# How a nanobody meets a PAS domain from Euzebyales, residue by residue

The target is a PAS domain-containing protein from Euzebyales; the sequence shown may be one domain of it.

Target sequence: MRSPRRGVGPRPLSLHERKMMSGASRPDGGGTAVVIVDRRWKVTHVSPRFTELLGWPPELVSGRSLADLAHPDDQGGFQAALHELDLLGFASLDCRVCHHTGGWWRLAGTMTGHQQLMTLLCEVQPQD

Starting nanobody, numbered sequentially along the chain shown: EVQLVESGGGLVQAGGSLRLSCVASGITSGFYLAAWYRQPPGNERDWVATIFGDSTDYADSVKGRFTVSRDNAKNTLYLQMNSLEPEDTATYYCWDKRNDIWGQGTLVTVSS

The two are predicted to dock like this:
């Protein structure tokens, strides 16, 4: 059973809603980001566009798991992506990640591996 | 089932201090990525502070005056608010990322 998606009581504004109110953060204002992680999803590098879109300074996410930012209901996709990468040499990841100041954003992309690192080339855009 | 309950709000004079608590009940593994938000009367909810592992970050309007912390032995997230101003009047909410849940809020009123 899905949890109610924050429909009980006053809910915080999503990042999308706040960005729409400012006029600078329309849903079509997403972009392409690069994230480099190890096999435990520990972030070693984020492109400047990742920080611009999701608000996370690199120093707050470096050394932490990318899955720590992901919606609790999307955690299974991380294990599935590792399995797919081992089988096919590339994988897809499509999950919701939280913005630094709140709200959920869609992170969807293709992942390839080299040695012990994985490069995720992804589109990042607001999610409702 | 995890629930969050905020407490510690009330009426305080400008320049005063309050400490808010957010207690997680039910089956929980503690706070790791969590945040405080506030909703001023008649306005939209604003981000206040985030704790992420051992790191913290704050909205510019509260930096230097507010401190977020946690005590996972007590399943509690704290917000220490010092040098309160009337602009800090709001209902304060905690949020836990792991469970994607919110508390019901605690009202803080700062009188001049």
């Amino acid at each position: 059973m899905r949890s109610p998606r924050r429909g009980v009581g006053p809910r915080p504004l999503s990042l999308h809603e706040r960005k729409m109110m400012s006029g600078a953060s329309r849903p079509d204002g997403g972009g392409t980001a690069v994230v480099i992680v190890d096999r435990r999803w520990k972030v070693t590098h984020v492109s400047p566009r990742f920080t611009e879109l999701l608000g996370w300074p690199p120093e707050l996410v470096s050394g932490r798991s990318l899955a720590d930012l992901a919606h609790p209901d999307d955690q299974g996709g991380f294990q599935a992506a590792l399995h797919e990468l081992d089988l096919l040499g590339f994988a897809s990841l499509d999950c919701r990640v939280c913005h630094h100041t709140g709200g959920w954003w869609r992170l969807a992309g293709t992942m390839t591996g080299h040695q012990q690192l994985m490069t995720l080339l992804c589109e990042v855009q607001p999610q409702d | 089932e995890v629930q969050l309950v905020e407490s510690g709000g009330g009426l305080v004079q400008a320049g005063g201090s309050l400490r808010l608590s957010c207690v997680a009940s039910g089956i929980t593994s503690g706070f790791y990525l969590a945040a405080w938000y506030r909703q001023p009367p008649g306005n939209e909810r604003d981000w206040v502070a985030t704790i992420f592992g051992d790191s913290t970050d704050y909205a510019d309007s509260v930096k230097g005056r507010f401190t977020v912390s946690r005590d996972n032995a007590k399943n509690t997230l704290y917000l220490q608010m010092n040098s309160l101003e009337p602009e800090d009047t709001a209902t304060y909410y905690c949020w836990d990322k792991r469970n994607d849940i919110w508390g019901q809020g605690t009202l803080v009123t700062v009188s001049s």

Every structure here, and every gain or loss in binding, is a computed prediction, not a laboratory measurement.

## CDR2 and CDR3 on the helices and W104

Step 1 is F52->R, in CDR2. It ranks far worse than the starting design, which therefore stays the incumbent. F52 lies against the target's W56, R64, D68 and L69, and its backbone hydrogen-bonds to R64. With arginine there, the model no longer settles on a reliable placement for the nanobody, so no new contacts can be read. A likely reason is charge: arginine puts a positive group where an aromatic ring sat, close to the target's own positive R64.

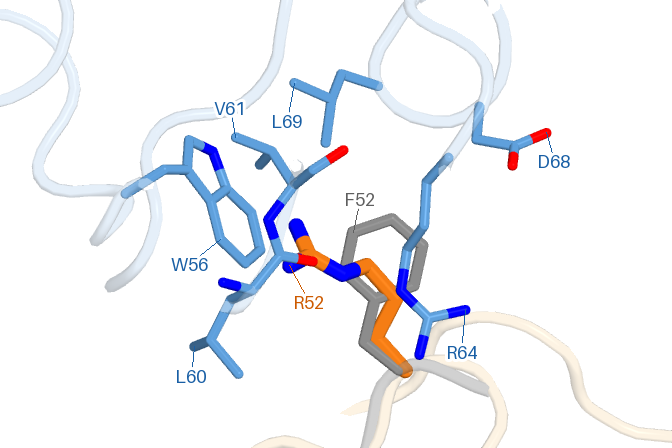
F52->R laid onto the earlier design's pose, with the old side chain in gray, the new one in orange and the target's W56, L60, V61, R64, D68 and L69 in blue. Throughout, dashed lines are the polar contacts of just the one model drawn; the text goes by what most predictions agree on, which may be fewer bonds.

Step 2 turns to CDR3 with K97->L, and predicted binding is reduced. The starting design remains the incumbent. The K97 side chain hydrogen-bonds to the backbone of the target's D68 and A70 while resting against W104. Leucine keeps the contact with W104 and adds one with C98, but the whole nanobody moves slightly in its modelled position. Leucine cannot form hydrogen bonds through its side chain, and that loss probably outweighs the extra nonpolar contact.

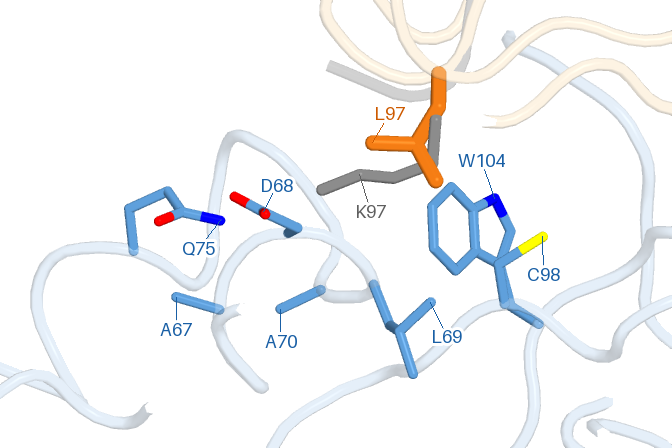
Close-up of K97->L with the target's A67, D68, L69, A70, Q75, C98 and W104.

Step 3 is D100->E, near the end of CDR3. The mutation is predicted to weaken binding by a large margin, and the incumbent is unchanged. D100 hydrogen-bonds to the target's H71 and sits against P72 and W104. Glutamate carries the same negative charge on a longer side chain, yet the model loses confidence in how the two proteins fit together. Since charge is conserved, the extra length is the likelier problem.

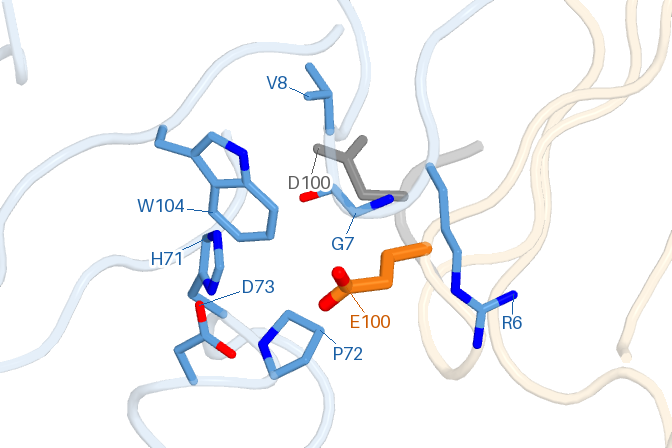
Close-up of D100->E with the target's R6, G7, V8, H71, P72, D73 and W104.

Step 4 returns to the CDR3 lysine with K97->A. It ranks worse, so the starting design is kept again. Alanine gives up the hydrogen bonds to the backbone of D68 and A70 as well as the contact with W104, leaving only a light touch on the target's P72. The modelled position changes, and the binder's T50 gains a hydrogen bond to the backbone of H100. That new bond does not appear to compensate for a side chain too short and too nonpolar to do the lysine's work.

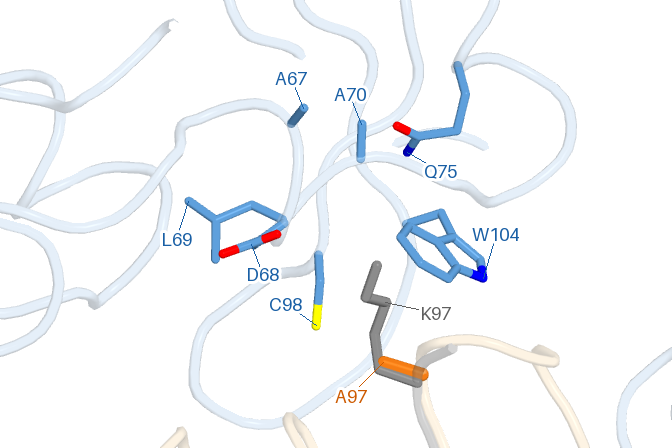
Close-up of K97->A with the target's A67, D68, L69, A70, Q75, C98 and W104.

## The CDR2 loop around R64

Step 5 is D54->L, in CDR2. Predicted binding is reduced, and the incumbent stays as it was. D54 makes only marginal contact with the target's R64, and so does the leucine that replaces it. The differences appear elsewhere, as the nanobody shifts: L33 leaves W56, W95 leaves C98, and K97 exchanges its hydrogen bond to the D68 backbone for bonds to the backbone of H99 and H100. T50 also comes to rest on H100. Losing a negative charge near the positive R64 may contribute, but such slight direct contact does not explain the rearrangement.

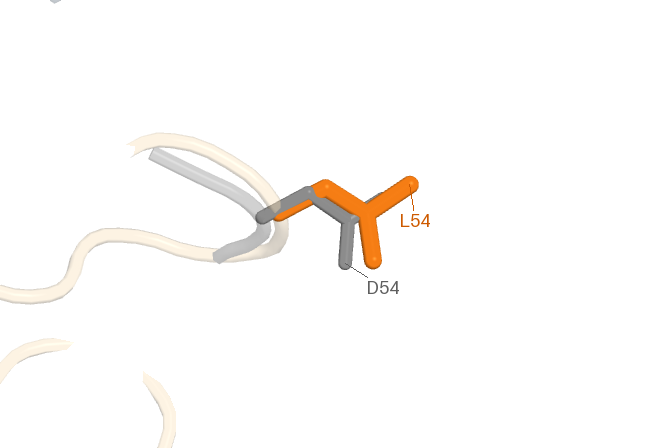
Close-up of D54->L, with no target residue close enough to be drawn.

Step 6 is F52->V, which ranks far worse than the incumbent and is not carried forward. Valine still reaches the target's W56 and R64, and the backbone hydrogen bond to R64 survives, but contact with D68 and L69 is gone. The nanobody moves as well. L33 now meets L69, and T50 meets W56 and H100, while Y37 loses T101, W95 loses C98 and K97 loses its bond to the D68 backbone. The simplest inference is that valine is too small to cover the surface that phenylalanine covers.

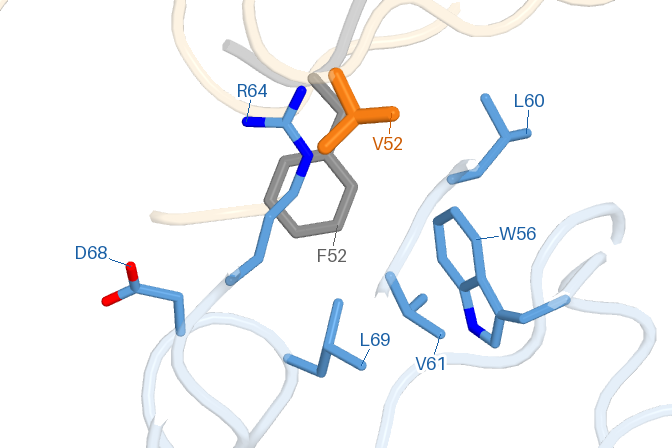
Close-up of F52->V with the target's W56, L60, V61, R64, D68 and L69.

## The CDR3 loop from K97 to D100

Step 7 is K97->N. It is predicted to weaken binding strongly, and the starting design is still the incumbent. The lysine's hydrogen bonds to the backbone of D68 and A70, and its contact with W104, cannot be traced in the variant because the model offers no dependable arrangement of the complex. Asparagine is polar, but it is shorter than lysine and has no charge, so it probably cannot replace that reach.

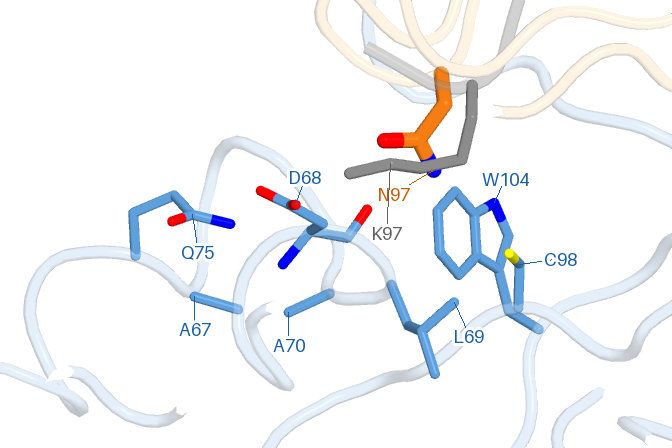
Close-up of K97->N with the target's A67, D68, L69, A70, Q75, C98 and W104.

Step 8 is R98->S, one position further along CDR3. It ranks better than the starting design and becomes the new incumbent. R98 only grazes the target's P72, and S98 does the same. The nanobody settles into a somewhat different position, but no contact at this residue accounts for the improvement. The mutation exchanges a large, positively charged side chain for a small, neutral one; why that helps remains open.

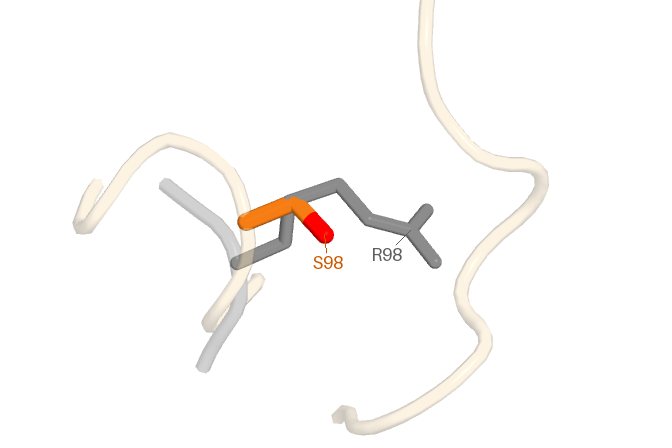
Close-up of R98->S, with no target residue close enough to be drawn.

Step 9 is D100->E, now in the background that carries S98. Once more it ranks far worse, so the S98 design stays the incumbent. D100 still hydrogen-bonds to the target's H71 and lies against P72 and W104 before the change. With glutamate, the model again fails to place the nanobody reliably. The repeat supports the earlier inference that this site has little tolerance for a longer acid, whichever residue occupies position 98.

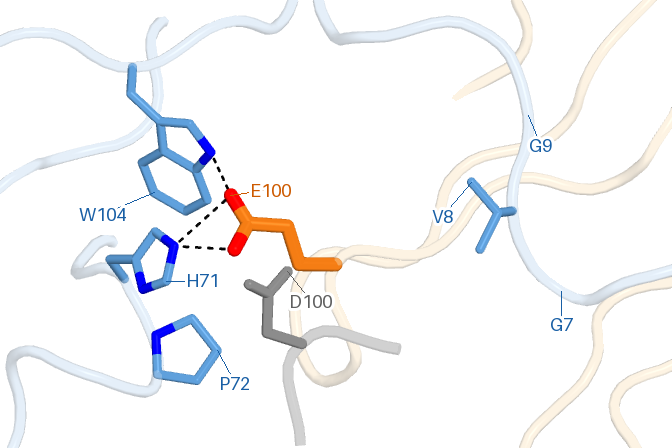
Close-up of D100->E with the target's G7, V8, G9, H71, P72 and W104.

## CDR1 and CDR2 around W56, R64 and D68

Step 10 is F52->I. Predicted binding is reduced, and the S98 design is retained. Isoleucine keeps the contacts with the target's W56 and R64 and the backbone hydrogen bond to R64, but it loses D68 and L69, just as valine did. There are gains nearby: Y32 hydrogen-bonds to D68, and T50 to the backbone of H100. Y37, meanwhile, gives up its contact with G102. Isoleucine is nonpolar and larger than valine, yet it still seems to lack the breadth of the aromatic ring.

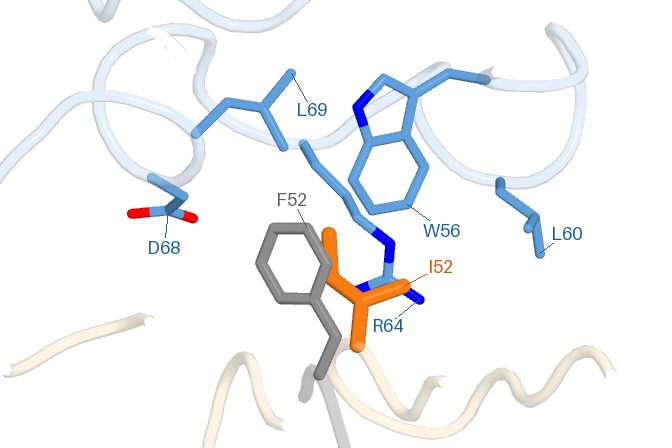
Close-up of F52->I with the target's W56, L60, R64, D68 and L69.

Step 11 moves to CDR1 with L33->I, which ranks far worse. The incumbent does not change. In the S98 design, L33 lightly touches the target's W56, D68, L69 and C98; isoleucine touches only D68 and L69. Y37 trades its packing against G102 for a hydrogen bond to that residue's backbone, T50 gains a bond to the backbone of H100, K97 reaches C98, and D100 loses P72. Leucine and isoleucine are equally nonpolar and equal in size, so side-chain shape may matter here. Even so, these modest changes do not fully explain so large a drop.

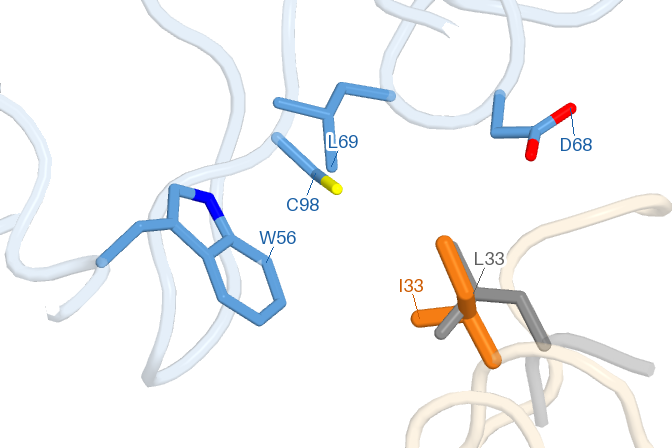
Close-up of L33->I with the target's W56, D68, L69 and C98.

Step 12 is Y32->K, also in CDR1. The mutation is predicted to weaken binding by a wide margin, leaving the S98 design in place. Y32 hydrogen-bonds to the target's R64 and rests on D68. Lysine stays against D68 and forms a salt bridge with it, but the bond to R64 disappears. Elsewhere, Y37 exchanges packing on G102 for a hydrogen bond to its backbone, and W102 reaches the target's P12. The new salt bridge evidently does not rescue the prediction, perhaps because lysine brings a positive charge close to the positive R64.

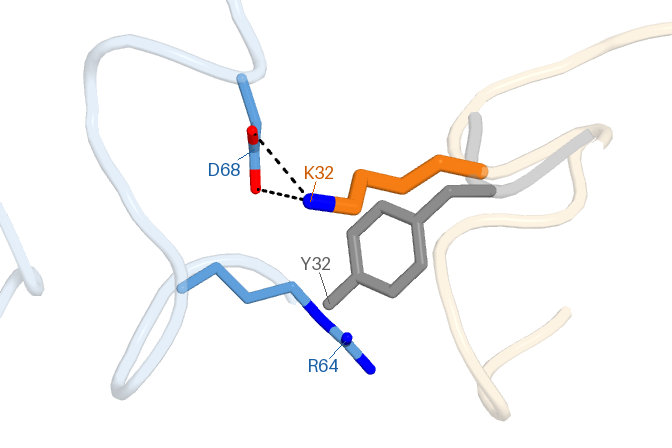
Close-up of Y32->K with the target's R64 and D68.

Step 13 is F52->Q, and it ranks far worse than the incumbent, which is kept. The phenylalanine's contacts with W56, R64, D68 and L69 have no readable counterpart, because the model cannot position this variant with confidence. Glutamine is neutral, so a clash of charges cannot be the whole story at position 52. Its polar side chain is probably a poor substitute for an aromatic one beside W56 and L69.

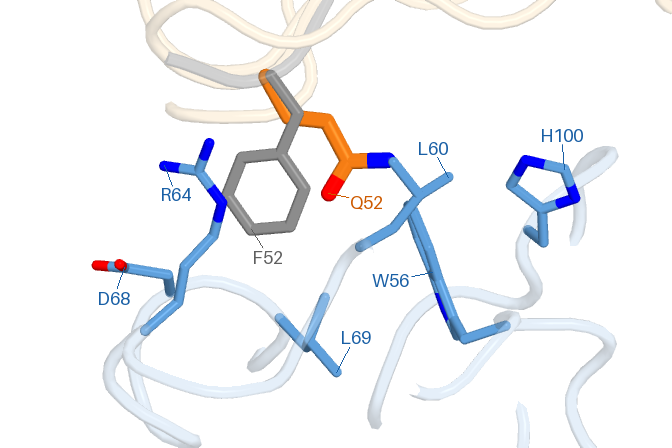
F52->Q laid onto the earlier design's pose, with the target's W56, L60, R64, D68, L69 and H100.

## From H100 across to W56

Step 14 is D57->S, at the far end of CDR2. Predicted binding is improved, and the design carrying both S98 and S57 becomes the incumbent. D57 hydrogen-bonds to the target's H100 and packs against both H100 and L60. Serine keeps the hydrogen bond but loses the packing, while Y37 gains a hydrogen bond to the backbone of G102. One possible reason is that serine preserves the polar contact without holding a negative charge beside the nonpolar L60. The contacts alone do not settle the matter.

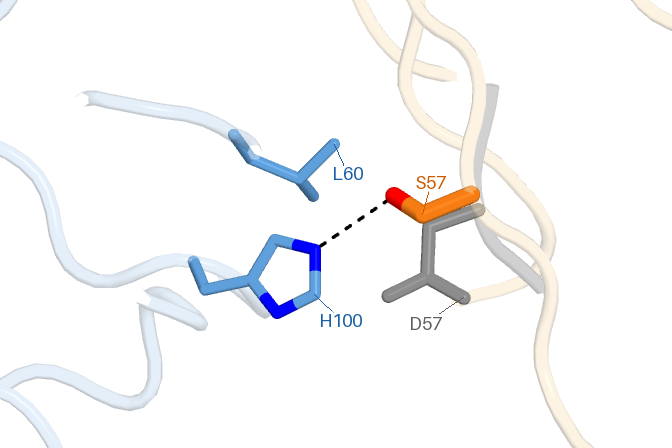
Close-up of D57->S with the target's L60 and H100.

Step 15 is F52->R in this newer background. It ranks far worse, as it did in the starting design, and the incumbent stands. The ring's contacts with W56, R64, D68 and L69 are again replaced by an arrangement the model cannot define. Neither S98 nor S57 makes arginine acceptable, which fits the idea that a positive charge is unwelcome next to R64.

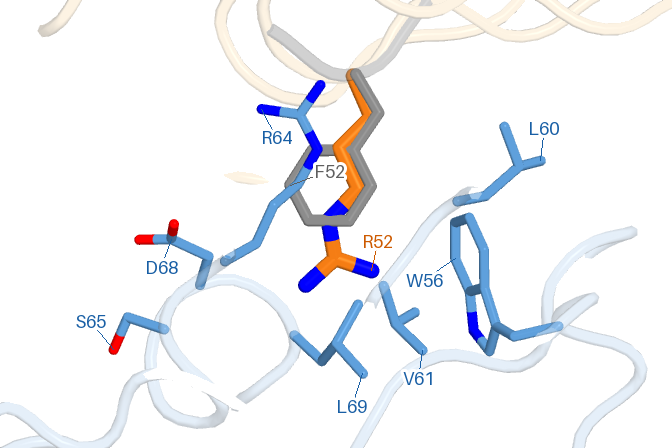
F52->R laid onto the earlier design's pose, with the target's W56, L60, V61, R64, S65, D68 and L69.

Step 16 is Y32->I. Predicted binding is greatly reduced, and the mutation is not kept. Isoleucine has only a faint contact with the target's D68 and no hydrogen bond to R64. S55 loses its own hydrogen bond to R64 too, while K97 gains contact with C98. A nonpolar side chain cannot replace the tyrosine's polar link to R64, and that is the probable weakness.

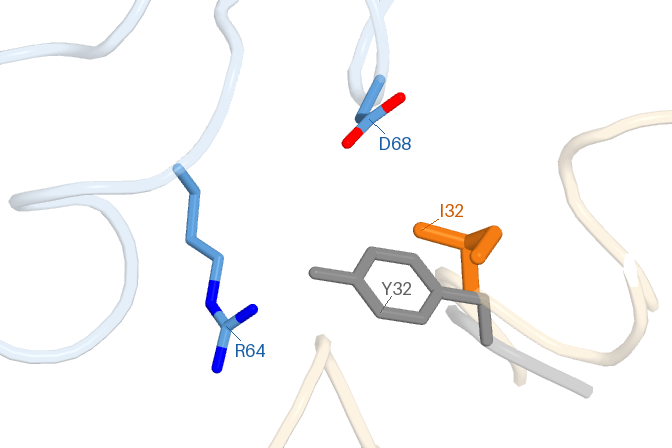
Close-up of Y32->I with the target's R64 and D68.

Step 17 is F52->S, which ranks far worse, so the incumbent carries on unchanged. Once again the model gives no trustworthy placement, and the fate of the contacts with W56, R64, D68 and L69 cannot be followed. Serine is both small and polar, and it likely leaves much of the surface covered by phenylalanine exposed.

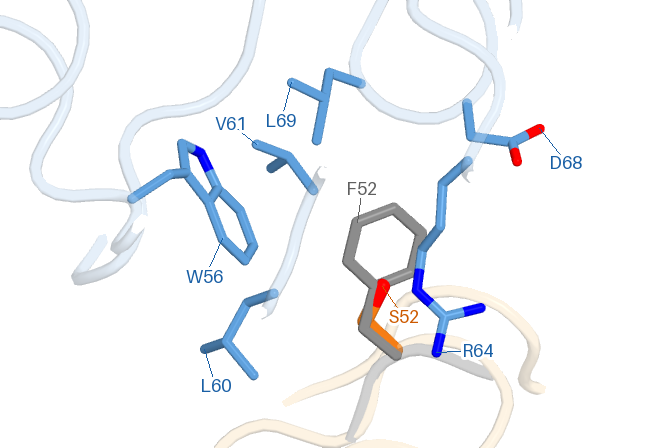
F52->S laid onto the earlier design's pose, with the target's W56, L60, V61, R64, D68 and L69.

Step 18 is L33->R, in CDR1. It is predicted to weaken binding severely, and the incumbent is retained. L33 packs against the target's W56 in this background. Arginine leaves the model without a reliable pose, plausibly because a long, charged side chain suits this nonpolar contact poorly.

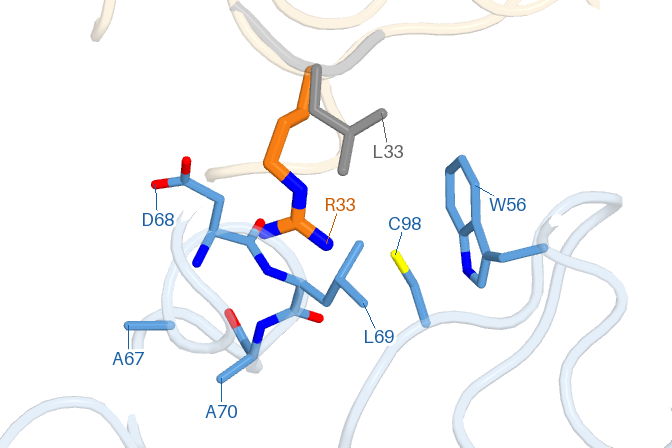
L33->R laid onto the earlier design's pose, with the target's W56, A67, D68, L69, A70 and C98.

## CDR3 beside D68, A70 and W104

Step 19 is K97->N, this time with S98 and S57 present. It ranks far worse, and the incumbent remains. Here the variant's contacts can be read: asparagine lightly touches D68, L69, A70, P72, C98 and W104, but it makes none of the lysine's hydrogen bonds to the backbone of D68 and A70. L33 also moves from W56 to L69. Many faint touches seem a poor exchange for those bonds, probably because asparagine is too short to reach as lysine does.

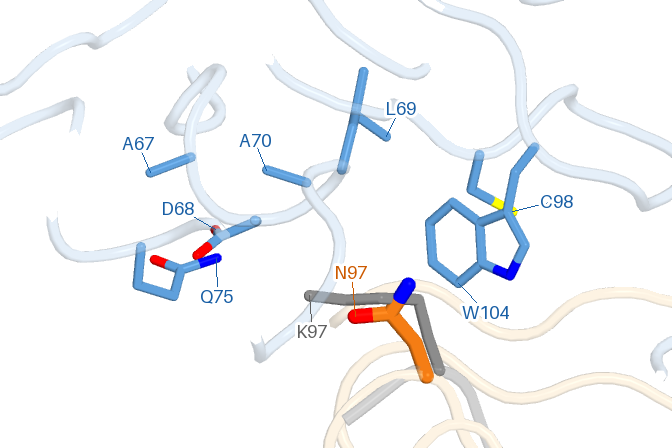
Close-up of K97->N with the target's A67, D68, L69, A70, Q75, C98 and W104.

## The complete interface

The best design overall is the starting nanobody with R98->S and D57->S. It ranks far better than the start, and its interface is predicted with confidence. Each mutation ranked better when it was added, D57->S in the presence of S98.

Final nanobody: EVQLVESGGGLVQAGGSLRLSCVASGITSGFYLAAWYRQPPGNERDWVATIFGDSTSYADSVKGRFTVSRDNAKNTLYLQMNSLEPEDTATYYCWDKSNDIWGQGTLVTVSS

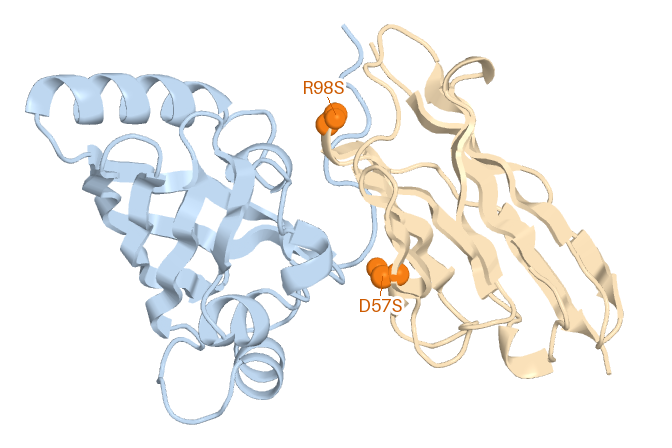
The whole final complex, with the target in pale blue, the binder in pale orange and the side chains that differ from the start as orange spheres.

## What this target wants from a binder

The predictions favor a broad aromatic side chain at binder position 52, lying across the target's W56, R64, D68 and L69. Isoleucine is the least damaging replacement seen there, though still worse; valine, serine, glutamine and arginine all fare far worse. Size and nonpolar character both seem to matter, and a positive charge beside R64 is best avoided.

At position 32, tyrosine is favored for its hydrogen bond to R64 and its contact with D68. Lysine's salt bridge to D68 does not make up for losing the first of these, and isoleucine offers neither in full. At position 33, leucine is favored near W56. Arginine is a poor choice, and even isoleucine is penalized heavily, for reasons the contacts explain only in part.

In CDR3, position 97 calls for a long side chain that can hydrogen-bond to the backbone of D68 and A70 while resting on W104. Lysine does this; leucine, alanine and asparagine do not. Asparagine ranks far worse while alanine ranks only worse, so lost bonds are not the full explanation. Position 100 favors aspartate, facing H71, P72 and W104, over the longer glutamate.

Two positions benefit from small, neutral serine. At 57 it keeps the hydrogen bond to H100; at 98 it helps without an evident contact to explain why. At 54, at the edge of the interface, aspartate is preferred to leucine, a reminder that a residue with little direct contact can still affect the predicted fit.

Y37, W47, S55 and W95 also contact the target in the final model, as does W102 near V8, G9 and P10. None of them was mutated, so their importance is suggested by position alone. The predictions favor leaving the main contacts at 32, 33, 52, 97 and 100 intact and looking for gains where a bulky or charged side chain contributes little.